Swapping side chains on a nanobody against a PRC-barrel protein

The target is a PRC-barrel domain-containing protein from the Asgard group, possibly a single domain of it: MSSNITPEMIIDKIVVDINDEKVGIISDVIEEKYKKISMHFIEVALDKKMPWGFKDKVKIRTTDSELLDNGHIKVKYTKKQLKIMATEQKVQKHPPHN

The starting binder is a 126-residue nanobody: QVQLQESGGGLVMTGGSLRLSCAVSGRILSSLLMAWFRQAPGKEREFVSGMRWNSGSTYSADSVKDRFTISRDKTKNTVYLQMNSLKPEDTAVYYCAASGNWLITDRSNPDEYDYWGQGTQVTVSS

Structure prediction before any mutation:
């Protein structure tokens, strides 16, 4: 009868990529209600700065990740894929003209 | 990516016991949530018992917690439901369900589960 895992329990936990290499940490947990279900996302603050000088963040659905026994969170993406996803998520916040 | 196959249902007398099995295949993540649900004719699906795959921690509905035990065998990739002291009101189709969302807070809500088996009938006669 263990309690549920809460967002507070995973903030700052290490995130590894599909190759088990550290890529960042959990910066936030996002819950979105959609119809009858709760969709959960982890927000990952990536370790390396992007060319713009700030750490990028990437939002990943919890179902595309795994909580490992050592407390790390593993995502099913490579470092390259994570960079592309971070860029694409920024573009979606500024819809294209034309 | 997870497939579930129930077995072990059947007809049993009141007071009897039955063990259901759920064979789990495909991509089994260590943080997978597993659950048994049941549905009697004309009723909505009802949570019975659940567990986290990696830790083995369990949670059961109050109506069955003293009679039903969920467990798993990691080497056989199988989840079990041991049902003891069966009553006619336990008659239902029993479903195995799974979710990859390791942050679910309402584990009794069937809409939170992405993967389902086809069900196995349990009939408890008086």
């Amino acid at each position: 009868m263990s309690s549920n895992i809460t967002p507070e329990m995973i903030i700052d936990k290490i995130v590894v990529d599909i190759n088990d290499e550290k890529v960042g940490i959990i910066s936030d947990v996002i819950e979105e209600k959609y119809k009858k279900i709760s969709m959960h996302f982890i927000e990952v603050a990536l370790d390396k700065k992007m060319p713009w000088g700030f750490k990028d963040k990437v939002k990943i659905r919890t179902t595309d990740s795994e909580l490992l026994d050592n407390g790390h969170i593993k995502v099913k993406y490579t470092k390259k894929q994570l960079k592309i996803m971070a860029t694409e998520q920024k573009v979606q916040k500024h819809p294209p003209h034309n | 990516q997870v497939q579930l196959q129930e077995s072990g249902g059947g007809l049993v007398m009141t007071g009897g016991s039955l063990r259901l099995s759920c064979a789990v295949s495909g991509r089994i993540l260590s943080s997978l949530l597993m659950a048994w649900f049941r549905q009697a004719p004309g009723k909505e699906r009802e949570f019975v018992s659940g567990m986290r795959w990696n830790s083995g921690s369990t949670y059961s509905a109050d109506s069955v917690k003293d009679r039903f035990t969920i467990s798993r065998d990691k080497t056989k990739n199988t989840v079990y439901l041991q049902m003891n002291s069966l009553k006619p009101e336990d008659t239902a189709v029993y479903y195995c369900a799974a979710s990859g969302n390791w942050l679910i807070t309402d584990r009794s809500n069937p809409d939170e589960y992405d993967y389902w088996g086809q069900g196995t009938q349990v009939t408890v006669s008086s």

The site takes in the target's N-terminal tail, M1 to T6, and the helical residues P7 and I10. It continues over strands bearing V29, S38, H40, I42, S65 to L68 and I73, and loops bearing K36, T62 to D64, D69 and K76. Residues are numbered sequentially along each chain, with no antibody numbering scheme.

Every structure and outcome here is a model's prediction, with no laboratory measurement behind it. Each candidate is built from the best design so far, the parent sequence, and compared with it. The first parent is the starting nanobody, which the model cannot place on the target with confidence.

The first candidate makes the swap N101->D in the binder's CDR3, and the modelled interface improves. The nanobody now has a defined position, with D101 resting against the target's H40 and hydrogen bonding to both H40 and T62. Aspartate is about the size of asparagine but negatively charged, which plausibly makes it a better acceptor for a histidine ring and a threonine hydroxyl. D101 is carried forward.

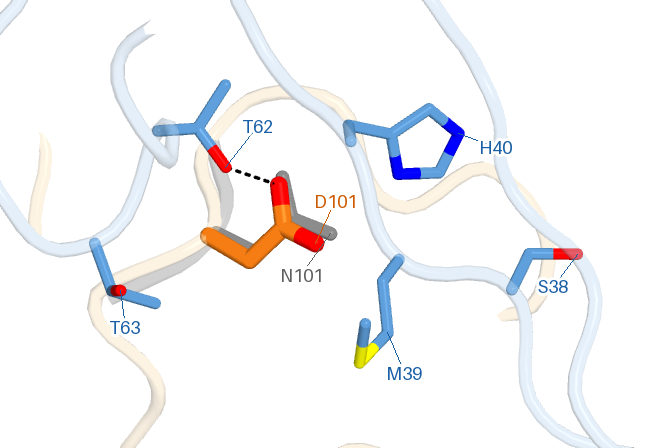
N101->D beside the target's H40 and T62, with the old side chain in gray, the new one in orange and target residues in blue. In every panel, a dashed line is a polar contact in that particular model; the discussion ignores those that don't recur across predictions.

The next candidate combines L29->I in CDR1 with E112->N in CDR3 and is superior by the score. The binder's I29 lies against the target's E66, as the leucine did. N112 gives up the glutamate's hydrogen bond to the backbone of target S38 and only grazes I37 and S38. Elsewhere, the binder's R107 gains a hydrogen bond to target N4, and its N109 gains one to the backbone of K36. The benefit may come from CDR3 settling differently, though neither swap can be credited alone. Both are kept.

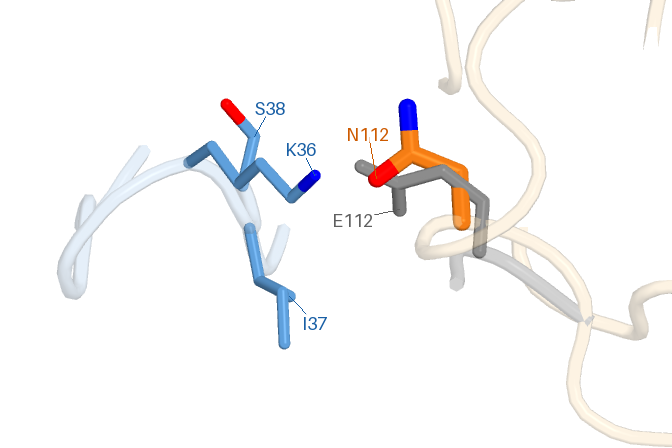
E112->N near the target's K36, I37 and S38.

S57->W, in CDR2, gives a predicted loss. The serine only brushed the target's S3, and the tryptophan presses against it. Meanwhile the binder's R52 loses its hydrogen bond to the S3 backbone, L103 leaves target I5, and T105 leaves target N4. The large ring seems to gain its contact at the expense of the wider hold on the tail, and the parent sequence stands.

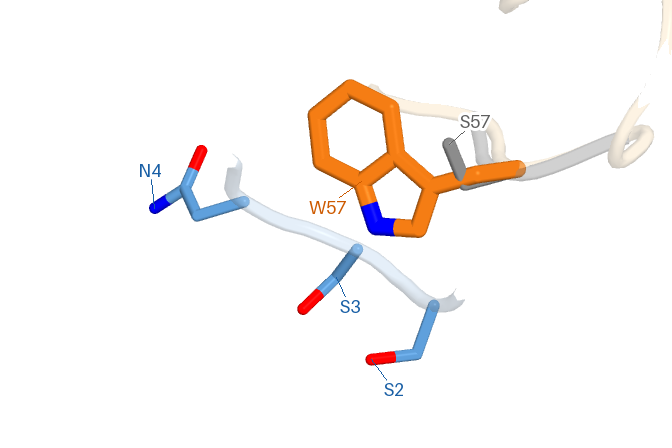
S57->W next to the target's S2, S3 and N4.

With T105->Q in CDR3, the candidate is more likely to bind, by the model. Threonine simply leaned on the target's N4. Glutamine keeps that contact and adds hydrogen bonds, from its own backbone to N4 and from its side chain to the backbone of I5. A longer polar side chain is well suited to reaching an exposed main chain. The binder's R107 loses a bond to the backbone of target S3, and its D111 parts from I37, but the trade is favorable and Q105 joins the parent sequence.

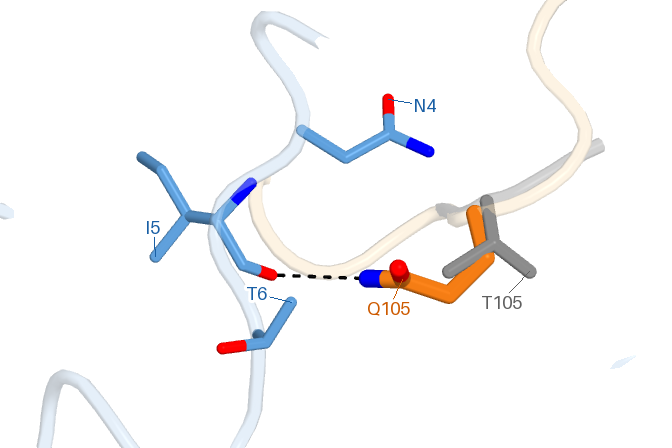
T105->Q alongside the target's N4, I5 and T6.

Pairing N54->I with S57->W, both in CDR2, yields a candidate that is inferior by the score. I54 replaces a hydrogen bond to the target's D69 with nonpolar contact against L68 and D69. W57 hydrogen bonds to target S3 and covers S3 and N4, while the binder's R52 and D101 gain bonds to N4 and the H40 backbone. In CDR3, however, W102 loses touch with target I42 and E66, and L103 with I5. That lost packing may outweigh the new bonds. Neither swap is kept.

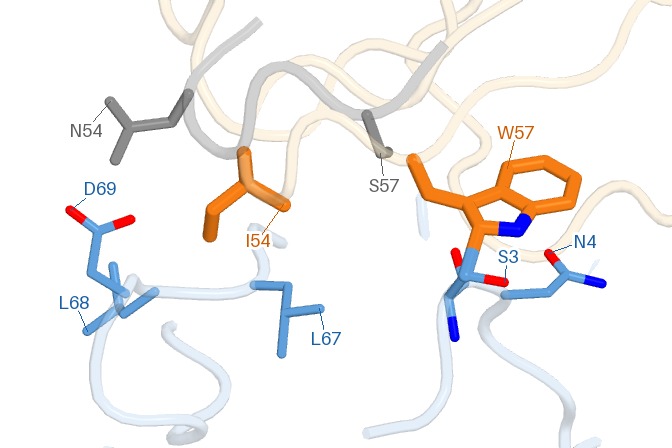
N54->I and S57->W with the target's S3, N4, L67, L68 and D69.

S31->L in CDR1 together with Q105->R in CDR3 makes the modelled interface deteriorate sharply. The model can no longer settle on a placement for the nanobody. In the parent sequence, S31 sits against the target's L67 and hydrogen bonds to its backbone, while Q105 bonds to N4 and I5. Leucine has no hydroxyl to offer, and arginine brings extra length and a charge where a neutral amide fitted. Either change could be responsible, and both are dropped.

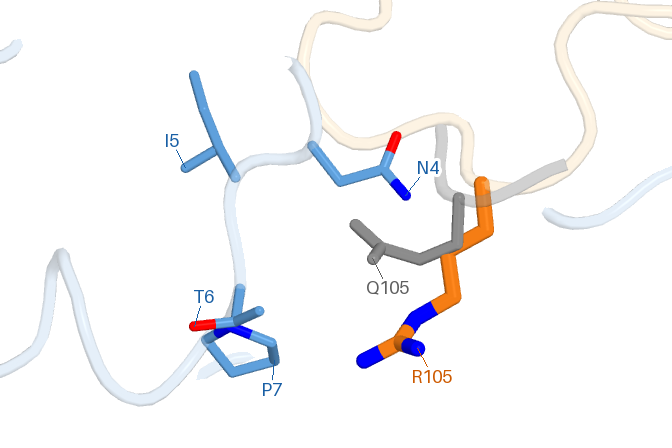
Q105->R by the target's N4, I5, T6 and P7.

The adjacent CDR3 swaps G100->A and D101->L bring a large predicted loss, again leaving the nanobody's position uncertain. G100 had only glancing contact with the target's T62, T63 and S65, whereas D101 was hydrogen bonded to H40 and T62. A leucine side chain cannot make those bonds, so it is the natural suspect, although this pair does not separate its effect from alanine's. The parent sequence is unchanged.

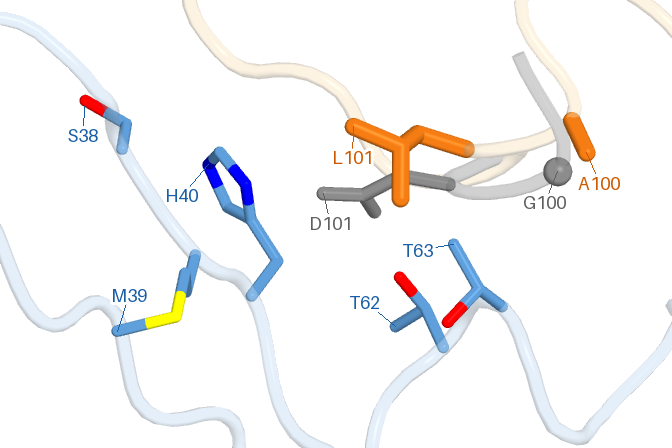
G100->A and D101->L near the target's H40, T62 and T63.

A candidate carrying I29->V in CDR1 and G100->L in CDR3 is expected to enhance affinity. The binder's V29 keeps the contact with target E66. L100 nestles against target T63, which glycine hardly reached, and the threonine's methyl group offers a reasonable partner for a greasy side chain. The binder's R27 also gains a hydrogen bond to the T63 backbone, while its S30 loses one to the L67 backbone. Both swaps go forward.

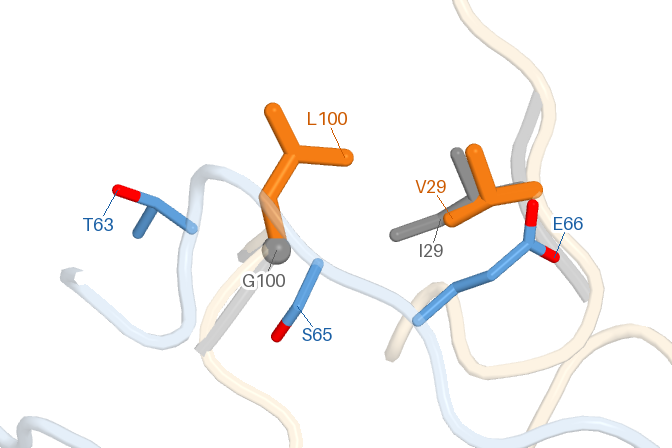
I29->V and G100->L with the target's T63, S65 and E66.

Reversing one of them with V29->I leaves the score essentially level. Either side chain lies against the target's E66, so the extra carbon appears to matter little. This also suggests that L100 supplied the previous gain, since the advantage survives with isoleucine restored. The parent sequence keeps valine.

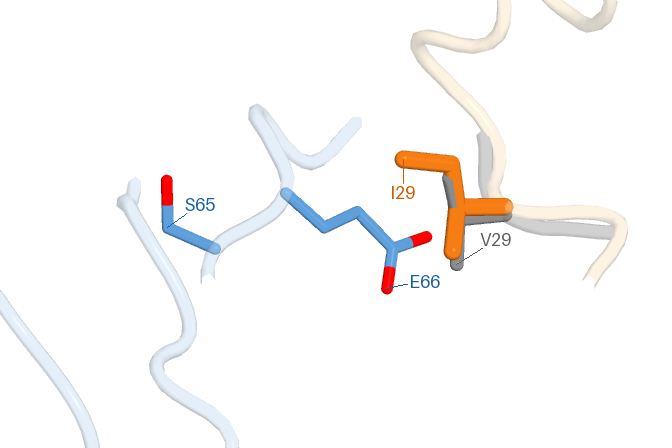
V29->I beside the target's S65 and E66.

S57->W, now on its own in this newer parent, is expected to reduce affinity. Once more, a light touch on the target's S3 becomes firmer contact. No other contact changes stand out, so the contacts do not explain this loss. S57 stays.

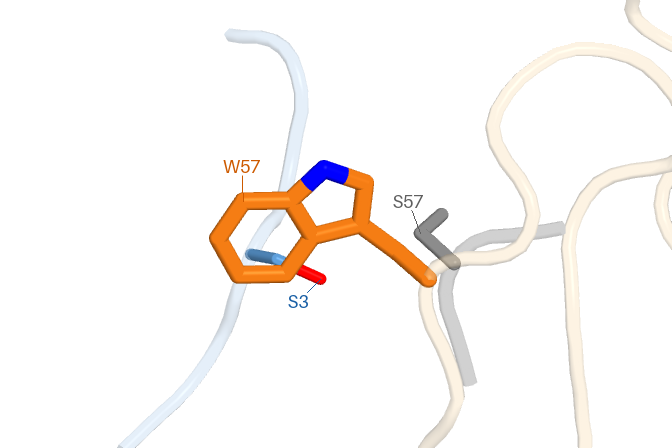
S57->W at the target's S3.

R107->L in CDR3 produces a predicted gain. Arginine hydrogen bonded to the target's S3 and N4. Leucine instead lies along M1, S2 and S3, and its backbone bonds to the backbone of M1. The binder's framework F47 and CDR2 Y59 also close against M1, and R52 gains a bond to S3. Gathering nonpolar side chains around the methionine plausibly repays what is lost, namely L103's contact with target I5 and the bond from Q105's backbone to N4. L107 enters the parent sequence.

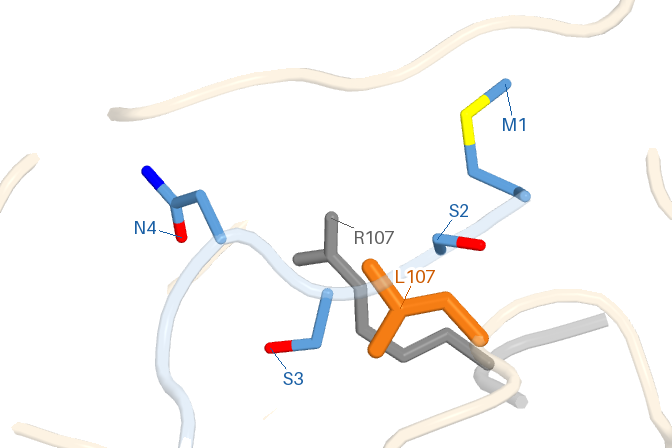
R107->L along the target's M1, S2, S3 and N4.

With N54->I alone, the candidate is less likely to bind, by the model. Isoleucine spreads over the target's L67, L68 and D69, and the binder's S30 gains contact with E66, but the asparagine's hydrogen bond to D69 is gone. The hold on the tail also loosens, as the binder's F47 leaves M1, R52 leaves I5 and Q105 loses its backbone pairing with S3. An amide is probably the more natural neighbor for an aspartate, and N54 is retained.

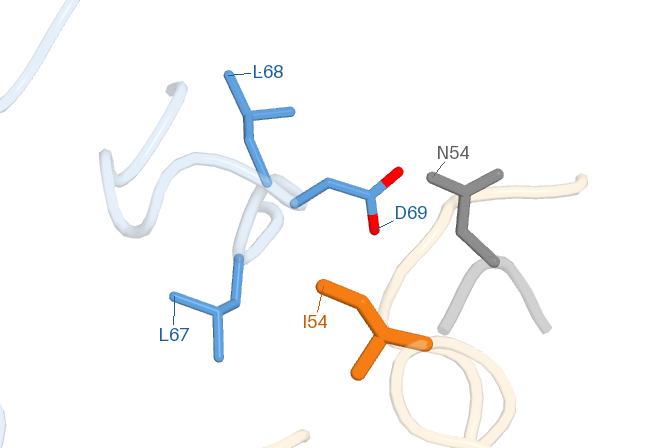
N54->I against the target's L67, L68 and D69.

The modelled interface deteriorates with L107->F. Phenylalanine contacts the target's N4 and gives up leucine's position along M1 to S3, including the backbone bond. The binder's Y59 and S108 lose their contacts with M1, and N54 no longer rests against D69. Being hydrophobic is evidently not enough here, perhaps because a flat, bulky ring cannot fit where the branched chain does. Leucine remains.

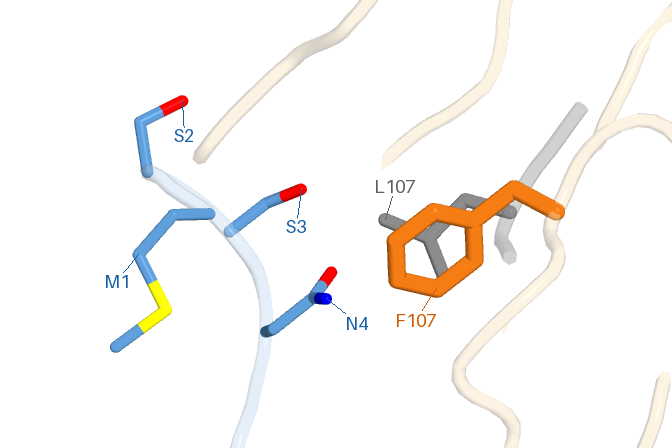
L107->F with the target's M1, S2, S3 and N4.

I104->S in CDR3 is inferior by the score. The isoleucine only skimmed the target's S3 and H40, and serine still skims H40, so little changes directly. Yet the binder's F47 and Y59 both lose target M1, and R52 loses its bond to S3. I104 may help hold the loop in a shape that receives the tail, despite making little contact itself. It stays in the parent sequence.

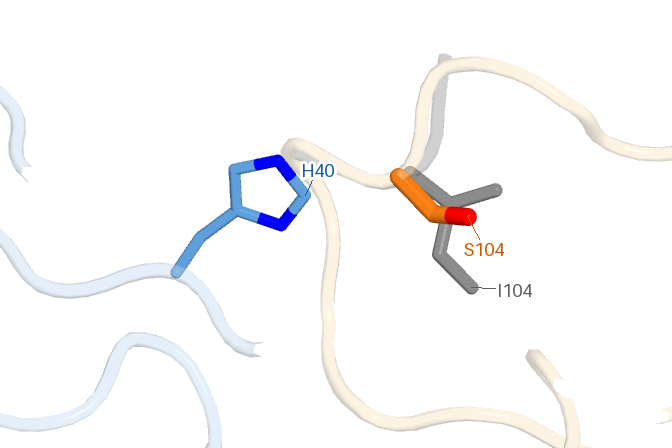
I104->S near the target's H40.

V29->W in CDR1 is expected to reduce affinity substantially. Tryptophan keeps the contact with target E66 and extends to K76, and the binder's W102 gains a hydrogen bond to the S65 backbone. Against that, the binder's R27 loses its bond to the T63 backbone and N54 eases off D69. Since valine and isoleucine are interchangeable here, the likely problem is bulk that displaces the neighboring loops. The swap is discarded.

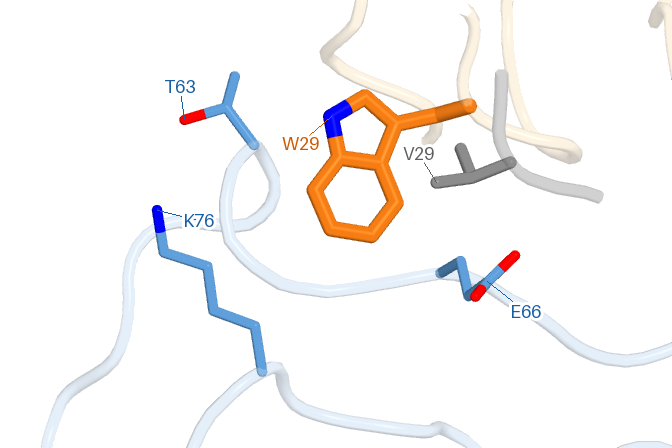
V29->W among the target's T63, E66 and K76.

D101->Y causes a large predicted loss, and the model has no reliable placement for the nanobody. The aspartate's hydrogen bonds to the target's H40 and T62 have no visible replacement. Tyrosine can hydrogen bond, but its hydroxyl is uncharged and sits at the far end of a large ring. Together with the results for asparagine and the leucine-containing pair, this points to a need for a short, acidic side chain. D101 stays.

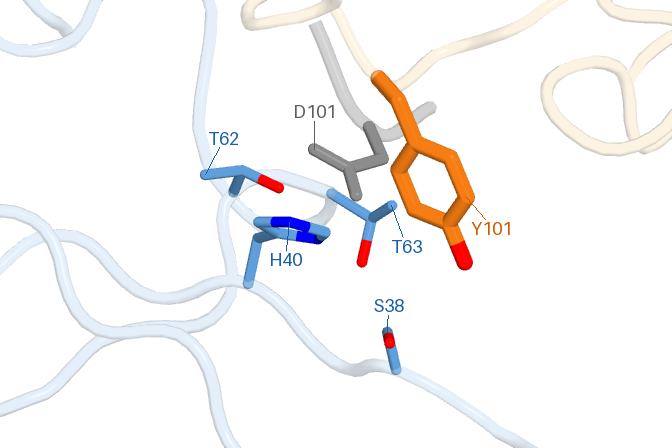
D101->Y by the target's S38, H40, T62 and T63.

Changing L100->I makes the candidate less likely to bind, by the model. Both isomers rest on the target's T63, and the binder's Y59 even gains contact with N4, so the contacts offer no explanation. Isoleucine's branch near the backbone might suit the loop less well, but that is conjecture. The parent sequence keeps leucine.

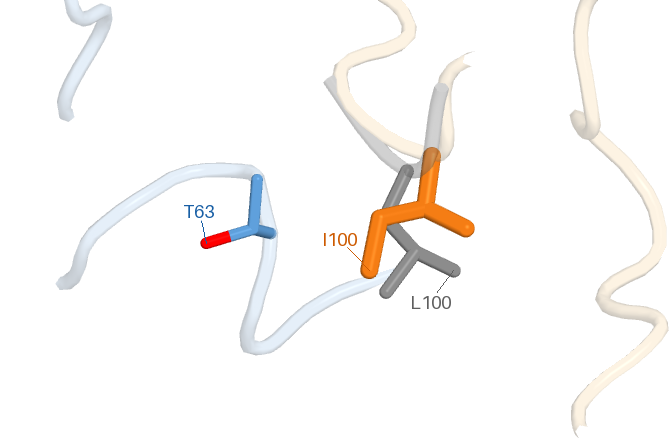
L100->I at the target's T63.

When Q105->S and L107->K are made together in CDR3, the modelled interface deteriorates markedly. Q105 had bonded to the backbone of the target's S3 and I5, whereas the short serine scarcely reaches N4. K107 hydrogen bonds to N4 but abandons M1 to S3. The binder's L103 regains target I5, while F47 and Y59 lose M1 and R52 loses its bond to S3. Much of the hold on the tail is gone, though the blame cannot be divided between the swaps. Neither is adopted.

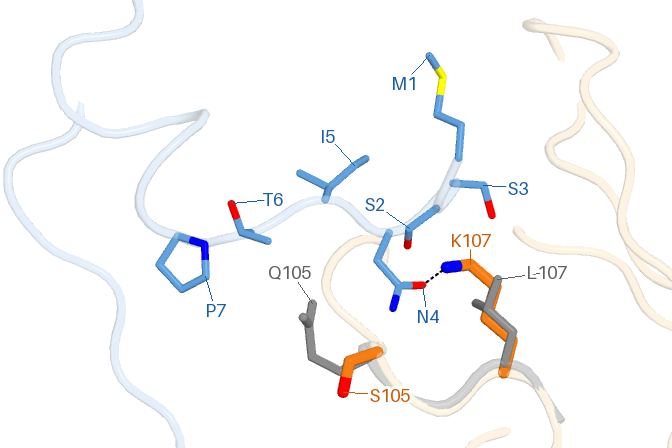
Q105->S and L107->K beside the target's M1 through P7.

N54->I and S57->W, combined on the current parent, come out about even by the score. I54 touches the target's D69 without the hydrogen bond. S57 had no lasting contact, and W57 now lies against target S3 and N4. The binder's S31 gains contact with E66, and R52 a bond to N4. Since I54 alone was a loss on this parent, tryptophan appears to compensate here, even though it hurt earlier parents. With no net gain, the parent sequence stands.

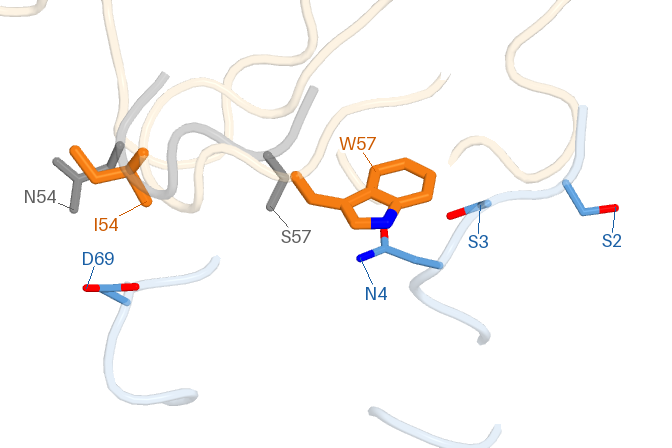
N54->I and S57->W with the target's S2, S3, N4 and D69.

The best design overall is the candidate that introduced R107->L. It carries L29->V, G100->L, N101->D, T105->Q, R107->L and E112->N relative to the start, is far superior by the score, and has a confidently modelled interface. Its sequence is: QVQLQESGGGLVMTGGSLRLSCAVSGRIVSSLLMAWFRQAPGKEREFVSGMRWNSGSTYSADSVKDRFTISRDKTKNTVYLQMNSLKPEDTAVYYCAASLDWLIQDLSNPDNYDYWGQGTQVTVSS

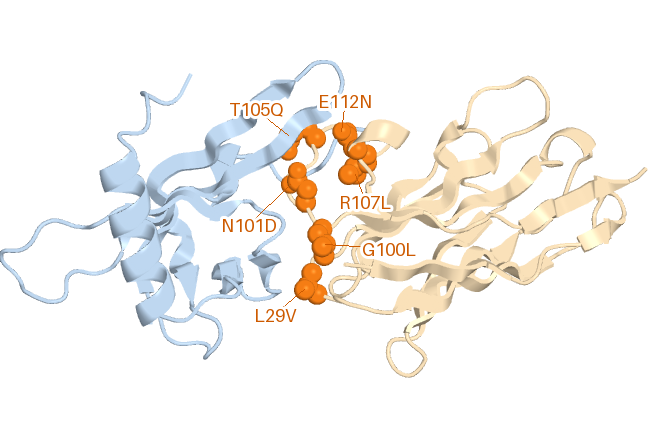
The whole final complex, with the target in pale blue, the binder in pale orange and the side chains that differ from the start as orange spheres.

The predictions favor a binder that engages this target mainly through CDR3. A short acid at binder position 101 pairs with the target's H40 and T62, and leucine at 100 covers T63. Beside them, the binder's W102 nestles among target I5, I10, I42, E66, L67 and I73 and hydrogen bonds to T62 and S65, while L103 meets target I10, V29, H40 and T62. These two look central in the model, though neither was swapped.

For the target's tail, the predictions favor glutamine at binder position 105 to bond with the main chain, leucine at 107 to join F47 and Y59 around M1, and isoleucine at 104 as apparent support. Along the target's E66 to D69, they favor valine or isoleucine at binder position 29, with the small polar S30, S31 and N54 supplying hydrogen bonds.

They argue against aromatic rings at binder positions 29, 101 and 107, and against trading away the hydrogen bonds at 54 or 101 for nonpolar contact. Tryptophan at 57 never beats its parent. Against this target, a larger side chain that touches more is often predicted to do worse, especially when its neighbors lose their hold.